Researcher: The target is a DUF1572 domain-containing protein from the Bacteroidota/Chlorobiota group.

Target sequence: MITTPIKTDTDRYFIECCRTKLTKEYPKKIEDCLVILSDEDVWWRAHETNNSIGNLILHLAGNIRQWVFHHLGGNEFVRERDKEFAERDHIPKAELIRHLLDAVTAVDSVLEVFPTEKLRDLYNIQGNSVTGLEAILHITEHFSYHTGQIIYITKYRTGNDLKFYNL

Starting minibinder: GFSFFDDDDDDDLFFDMMFFRLLFYIIMNDLNDQADEIIDLFFDFMDEIEEGGFDDDDFFGFDDDNEDFFFEFSDQQLDDFLERLR

The predicted pose of the binder on its target:
């Protein structure tokens, strides 16, 4: 009566945990930051060599589309990576979050149906030979890390304790 | 005084990165049969870290790197926990 191999449980569990973070928890944290930030604060940079929250949001969207939507999913996508960091036109925060959520939805459409047996297939991404497992780990860790940076910048700019507004 | 920011906002992000690297380790080393036990021990380990007052502010900061994050398997962040498995 056992129809599922034991190894398959951890593989799917990994994918589903990543999906939950990418579709629900990380975007929610970023949205909470954007609620209290002005459009000017979203594009603020501490120094000319630092990236703003706006740059980080563009970067996150491009990263997940390239690594998973394009490479793992086989979908067309042309990434203009340098423009993610060079953008200075102060795209409104409402447009930034819509752009990010569209990218998350596109990536999740791939992850939702991604066969676990393909987790060990090799892909050539940014000149590196990586497994599907490594690609999914990458976008998830990368998203988490930059979400933490976005929160850091938000705290620095506002001084606000978000829990003052939670009931 | 109280902090203006809830430290819990950052704690789960650091936990997530450690946890996903743990799952990666379990998969790559064919440890599925022990996965539940390893995960339970990891949660105990992370509870010890939270009781010790870990501050995520030292981990997150301003971004000055125009690189996609590359990942490293079996990084030093897990070394103490993995040693407990042995």
């Amino acid at each position: 009566m056992i129809t599922t191999p034991i190894k398959t449980d951890t593989d799917r569990y990994f994918i589903e945990c990543c999906r939950t973070k990418l579709t629900k928890e990380y975007p929610k944290k970023i949205e909470d930051c954007l609620v209290i930030l002005s459009d000017e604060d979203v594009w603020w940079r501490a120094h000319e060599t630092n990236n703003s929250i706006g740059n980080l949001i563009l970067h996150l969207a491009g990263n997940i589309r390239q690594w998973v939507f394009h490479h793992l999913g086989g979908n067309e996508f042309v990434r203009e990576r340098d423009k993610e960091f060079a953008e200075r036109d102060h795209i409104p925060k409402a447009e930034l979050i819509r752009h990010l959520l569209d990218a998350v939805t596109a990536v999740d459409s791939v992850l939702e149906v991604f066969p676990t047996e393909k987790l060990r297939d090799l892909y050539n991404i940014q000149g590196n030979s990586v497994t599907g497992l490594e690609a999914i780990l990458h976008i998830t860790e990368h998203f988490s890390y930059h979400t933490g940076q976005i929160i850091y910048i938000t705290k620095y700019r506002t001084g606000n304790d978000l829990k003052f507004y939670n009931l | 005084g109280f902090s203006f920011f809830d430290d819990d906002d950052d704690d789960d992000l650091f936990f997530d990165m450690m946890f996903f690297r743990l799952l990666f380790y379990i998969i790559m080393n064919d440890l599925n049969d022990q996965a539940d036990e390893i995960i339970d021990l990891f949660f105990d380990f992370m509870d010890e870290i939270e009781e010790g007052g870990f501050d995520d502010d030292d981990f997150f900061g301003f971004d000055d790197d125009n690189e996609d994050f590359f990942f490293e398997f079996s990084d030093q962040q897990l070394d103490d926990f993995l040693e407990r498995l042995r």

Modeller: Every structure and effect on binding discussed here is computed, not measured.

Researcher: The starting design is our template. What does N32W/G61W/F69Y do? Binder N32 hydrogen-bonds to target T10, while G61 and F69 make backbone hydrogen bonds with target Q149 and H138.

Modeller: It is predicted to impair binding. W32 lies against target I6 and K7, W61 covers Y145, G148, Q149 and Y152, and Y69 disengages. The binder repositions, perhaps to accommodate the tryptophans, and the added bulk apparently fails to repay the lost hydrogen bonds.

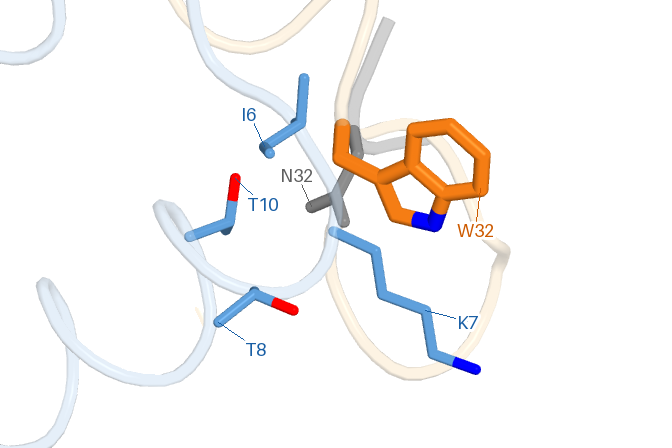
N32W near target I6, K7, T8 and T10, with the old side chain gray, the new one orange and target residues blue. In every panel, a dashed line is a polar contact in that particular model; the text goes by what most predictions agree on, which may be fewer bonds.

Researcher: And F20Y/M28K/E67D? Binder F20 nestles among target F14, C17, C18, K21 and T140, M28 touches L133, and E67 is peripheral.

Modeller: Predicted affinity is lower. Y20 hydrogen-bonds to target Y26 but loses F14, C17 and K21, and K28 leaves L133. D67 gains salt bridges to target R79 and R81, so the loss of nonpolar contact probably outweighs the polar gains.

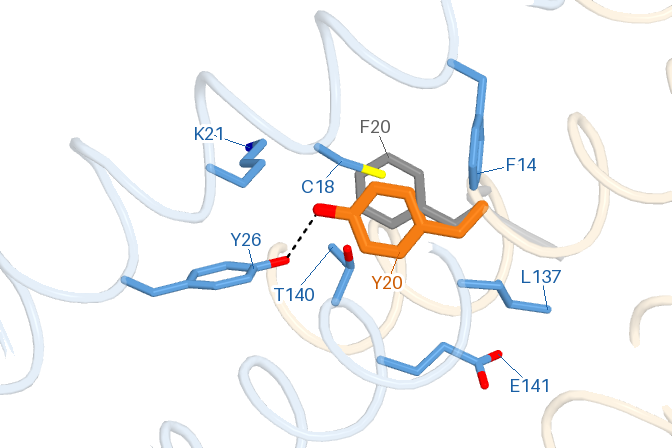
F20Y with target F14, C18, K21, Y26 and T140.

Researcher: What about N32D/D63G/D68E? Binder N32 bonds to target T10, D63 hydrogen-bonds to N51 and Q149, and D68 has a polar network including R79 and R81.

Modeller: The calculation finds it tolerated, with no gain, so the template stays. D32 keeps its bond, but G63 and E68 largely let go. The binder settles differently, bringing its F60 against target Q149 and Y152. That may compensate, or those polar contacts may have been worth little.

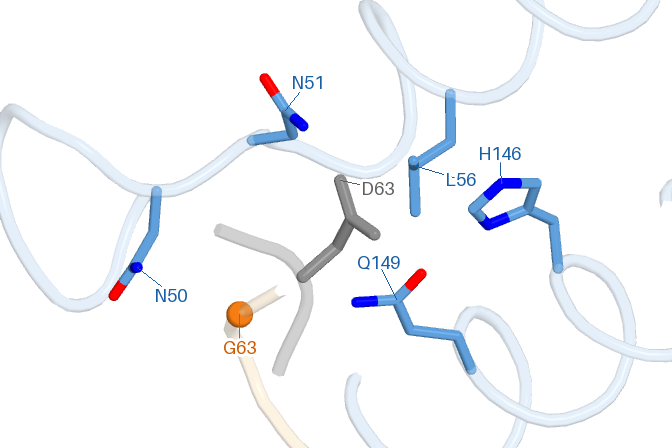
D63G with target N50, N51, L56, H146 and Q149.

Researcher: Take F20V/D57S/D68Y. Binder F20 fills the pocket by target F14 and C18, D57 brushes Y152 and K155, and D68 pairs with R79 and R81.

Modeller: This variant is disfavored by the calculation. V20 reaches only target F14 and K21, S57 is free, and Y68 only grazes the surface. The binder moves, and its D10 loses a salt bridge to target K155. Valine may be too short for the pocket.

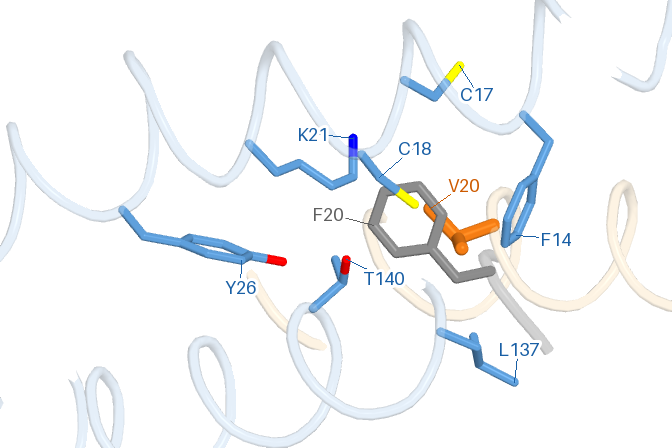
F20V with target F14, C17, C18, K21 and T140.

Researcher: How does D12E/R21H/F71Q fare? Binder D12 and R21 form salt bridges with target K29 and E141 respectively, and F71 skims E141.

Modeller: The swaps are predicted to be harmless, and the template stands. E12 pairs with target K21 as well as K29, though it remains near the like-charged E25. H21 touches L137 and hydrogen-bonds to E141, plausibly standing in for the salt bridge. Q71 stays marginal.

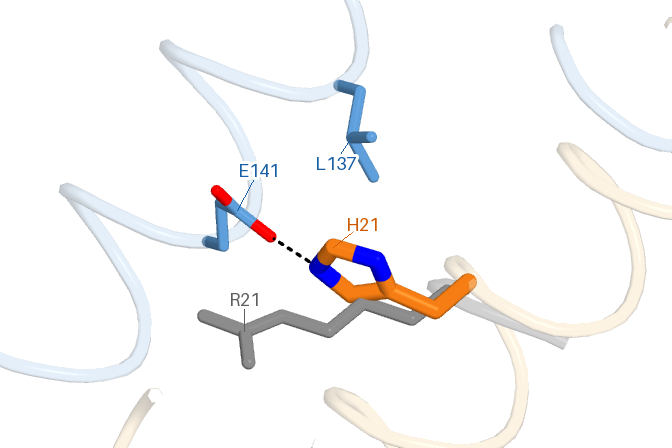
R21H beside target L137 and E141.

Researcher: And F4Q/R21N/D65N? Binder R21 pairs with target E141, while F4 and D65 make only glancing contact.

Modeller: Predicted affinity is about the same, so nothing is adopted. Q4 and N65 have no lasting partners, and N21 touches target L137 and hydrogen-bonds to E141. Binder position 21 seems able to manage without a positive charge.

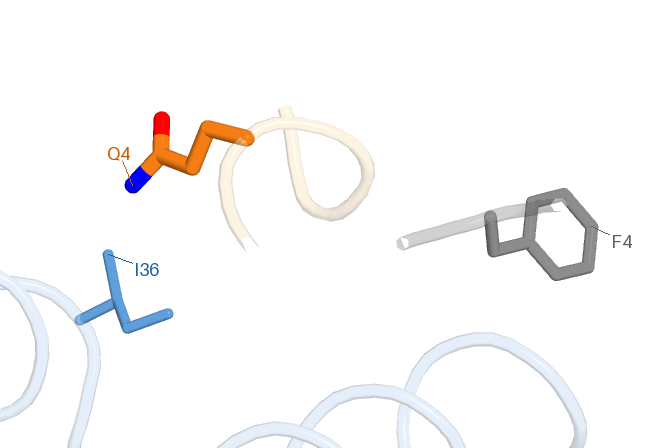
F4Q with target I36, the old binder superimposed on the new pose.

Researcher: What happens with R21Q/D30Y/N66L? Binder R21 has that salt bridge, D30 has no regular partner, and N66 hydrogen-bonds to target N51 and R81 and touches F85.

Modeller: It is predicted to be severely damaging. The complex cannot be modelled reliably, so contacts offer no explanation. Since histidine and asparagine were tolerated at 21, I suspect the other swaps or the combination.

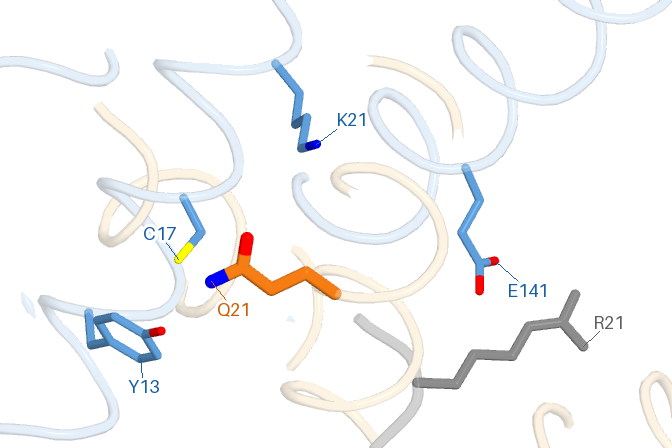
R21Q with target Y13, C17, K21 and E141, the variant superimposed on the template's pose.

Researcher: Consider L13I/F62Y/F71G. Binder L13 sits against target Y26, K29, S144 and T147, F62 among W44, A46, Y152, I153 and Y156, and F71 at the fringe.

Modeller: The calculation disfavors it. I13 loses target K29 and a backbone bond to S144, and G71 touches nothing. Y62 leaves its hydrophobic pocket, making just a backbone bond to Q149. A hydroxyl may be hard to bury there, although glycine could also weaken the binder's fourth helix.

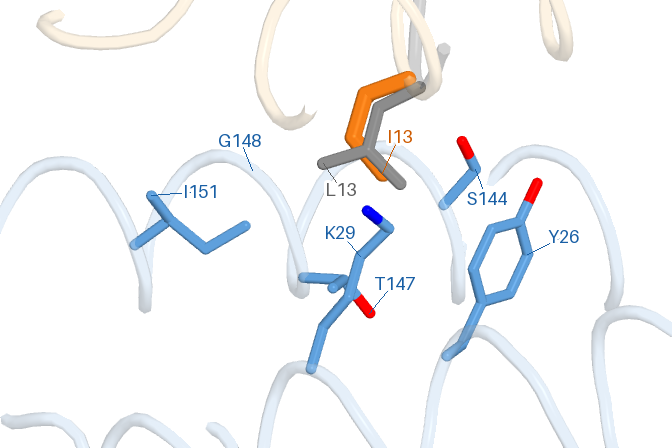
L13I with target Y26, K29, S144 and T147.

Researcher: What of L23I/E67Q/D68S? Binder L23 rests on target Y13 and F14, E67 is peripheral, and D68 bridges to R79 and R81.

Modeller: Predicted affinity is much lower. I23 keeps both aromatic neighbours, while Q67 and S68 make no stable contact. The binder shifts, and its first helix loses contacts with target S144 and K155. Losing D68's network was tolerated earlier, so that alone hardly explains such a drop.

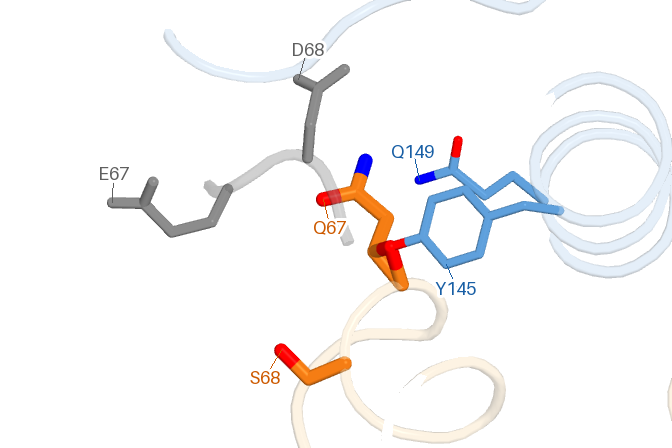
D68S and E67Q with target Y145 and Q149, the old binder superimposed on the new pose.

Researcher: How about I26K/I27V/E67D? Binder I26 touches target T10, I27 lies among T10, D11, F14 and L133, and E67 is at the edge.

Modeller: This is predicted to be very harmful. K26 still meets target T10 and D67 stays marginal. V27 gains a backbone bond to R120 but no longer reaches F14, which binder F20 also loses. Looser packing around target F14 is a plausible cause.

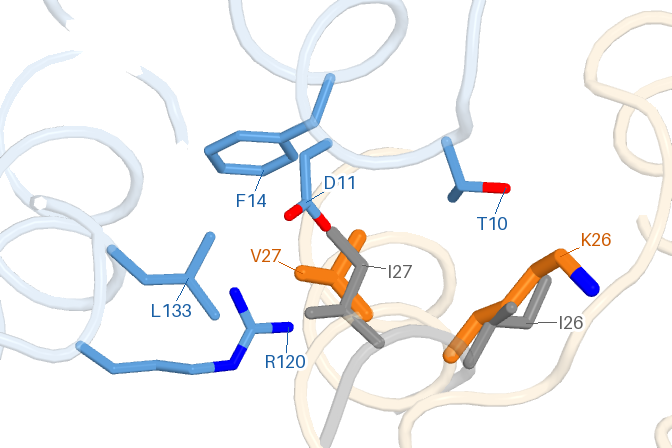
I27V and I26K with target T10, D11, F14, R120 and L133.

Researcher: And F20L/D57E/S74L? Binder F20 occupies the pocket by target F14 and C18, D57 brushes Y152 and K155, and S74 has no partner.

Modeller: It is predicted to improve binding greatly and becomes the template. L20 fits against target F14, C18 and T140, E57 reaches Y152, and L74 grazes E141. The binder reseats, with its D56 meeting target Y152 and K155. Leucine may fit more comfortably than a ring, but the swaps share the credit.

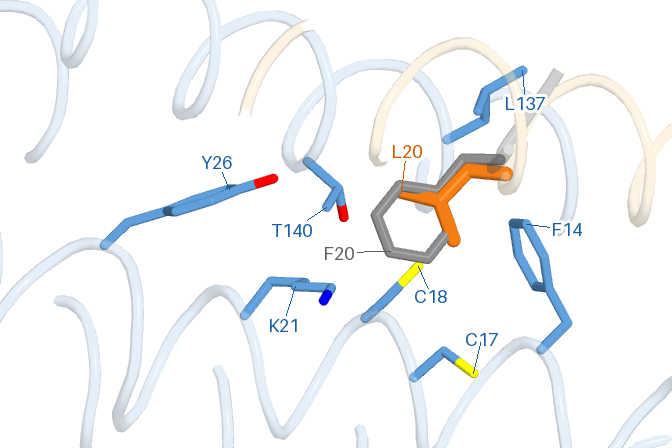
F20L with target F14, C17, C18, K21 and T140.

Researcher: From there, what does L13Y/L23F/E57K do? Binder L13 contacts target Y26, K29, S144 and T147, L23 contacts Y13 and F14, and E57 contacts Y152.

Modeller: Predicted affinity falls. Y13 on the binder extends to target G148 and I151, but F23 exchanges F14 for T10, and K57 leaves Y152. The rings may crowd the first helix, and lysine probably suits the neighbourhood of target K155 poorly.

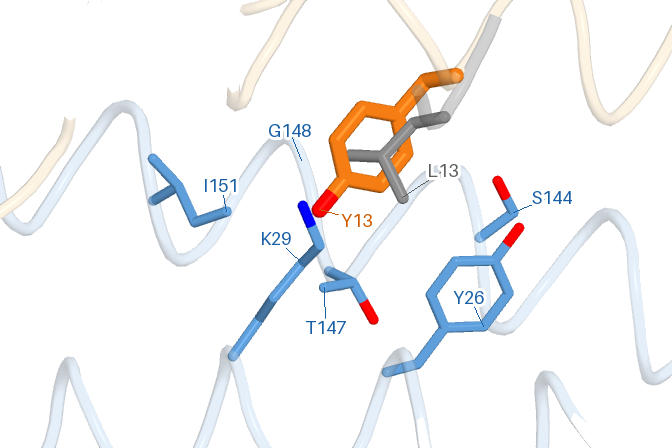
L13Y with target Y26, K29, S144, T147, G148 and I151.

Researcher: And F5V/L20V/F62M? Binder F5 skims target K155, L20 touches F14, C18 and T140, and F62 fills the pocket by W44.

Modeller: The combination is predicted to be harmful. V5 stays marginal, and V20 picks up target K21 and L137 but loses T140, as valine did before. M62 holds W44, Y152 and Y156 while losing A46, N50 and I153. Both pockets probably end up less well filled.

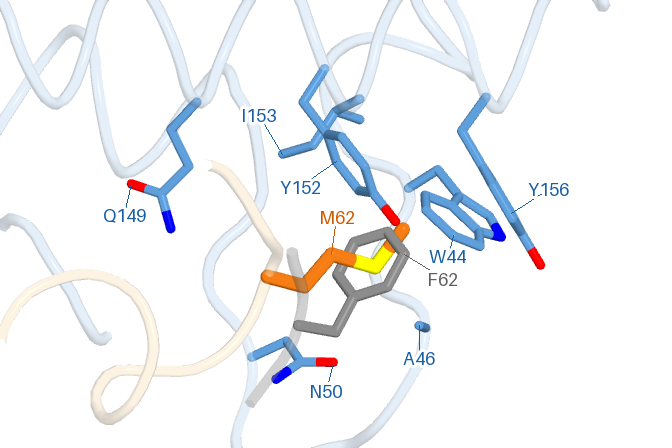
F62M with target W44, A46, N50, Y152, I153 and Y156.

Researcher: What about D9T/N32D/F60Y? Binder D9 pairs with target K29 and touches I151, N32 hydrogen-bonds to K7 and T10, and F60 lies across Y145, G148, Q149 and Y152.

Modeller: It is predicted to be tolerated, leaving the template unchanged. T9 keeps target I151 and meets K29 through a backbone bond, D32 leans on K7, and Y60 retains the same neighbours. This site seems to have room for a hydroxyl.

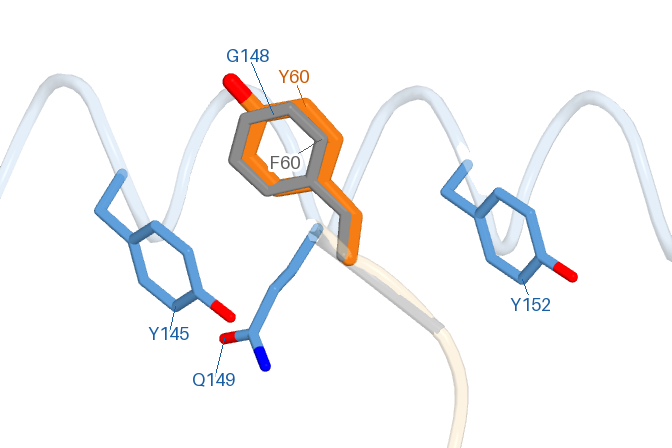
F60Y with target Y145, G148, Q149 and Y152.

Researcher: How does G1S/D10F/F24K compare? Binder G1 is free, D10 forms a salt bridge with target K155, and F24 lies against L133, E134 and L137.

Modeller: It is favored by the calculation and becomes the template. S1 remains free. F10 covers target G148, I151, Y152 and K155, and binder E57 now pairs with K155. K24 keeps both leucines and adds a salt bridge to E134, presumably because its hydrocarbon stem and charged tip suit that mixed surface. Either F10 or K24 could drive the gain.

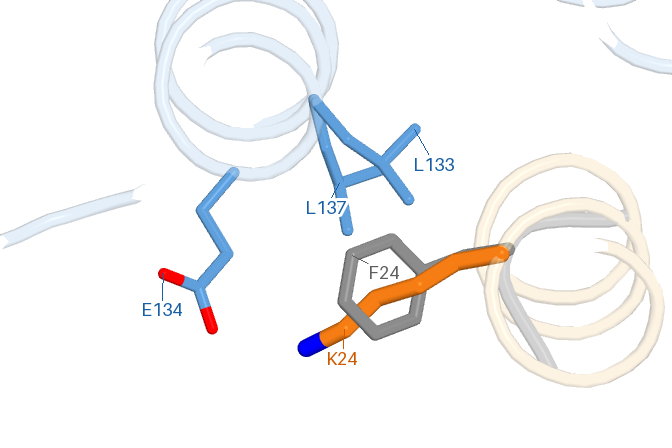
F24K with target L133, E134 and L137.

Researcher: And F10D/N32D/E57D? Binder F10 covers the patch around target I151, N32 bonds to T10, and E57 touches Y152 and pairs with K155.

Modeller: Predicted binding is impaired, so the template stays. D10 recovers its salt bridge to target K155 but uncovers the patch, D57 falls short of firm contact, and D32 keeps its bond. N32D appeared in tolerated variants, which points toward 10, 57 or both.

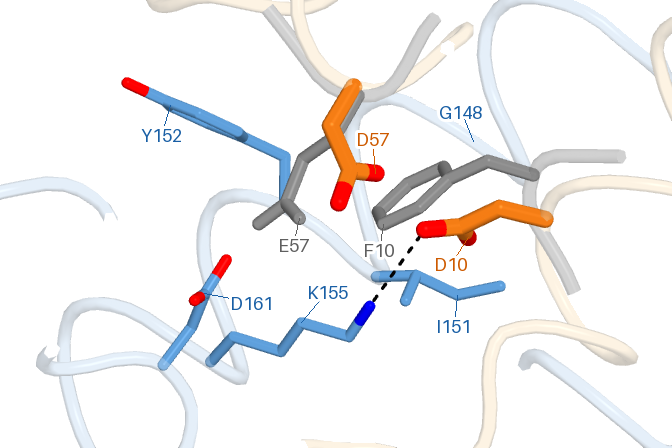
F10D and E57D with target G148, I151, Y152 and K155.

Researcher: Which design comes out best overall?

Modeller: The one combining F20L/D57E/S74L with G1S/D10F/F24K. Its predicted affinity is far higher than the starting design's, and its interface is modelled confidently.

Final sequence: SFSFFDDDDFDDLFFDMMFLRLLKYIIMNDLNDQADEIIDLFFDFMDEIEEGGFDDEDFFGFDDDNEDFFFEFLDQQLDDFLERLR

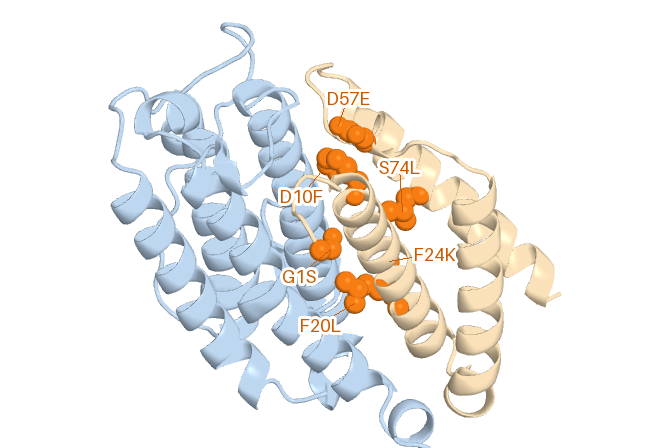
The whole final complex, with the target pale blue, the binder pale orange and side chains that differ from the start as orange spheres.

Researcher: What does this target want from a binder?

Modeller: Swaps always came in groups, so the individual preferences are inferences. The predictions favor a first helix with well-fitted nonpolar side chains: phenylalanine at 10 over target I151 and Y152, leucine at 13 by Y26, and leucines at 20 and 23 with isoleucine at 27 around F14. Further along, they favor phenylalanine at 62 in the W44 pocket and either phenylalanine or tyrosine at 60.

Around these, the favored charges complement the target: binder D12 and D16 by target K29 and K21, binder K24 by E134, and binder E57 by K155. Binder position 21 accepts arginine, histidine or asparagine facing target E141.

The predictions argue against valine or tyrosine at 20, shortening 27, replacing the phenylalanine at 62, lysine at 57, and giving up nonpolar coverage merely to gain a salt bridge.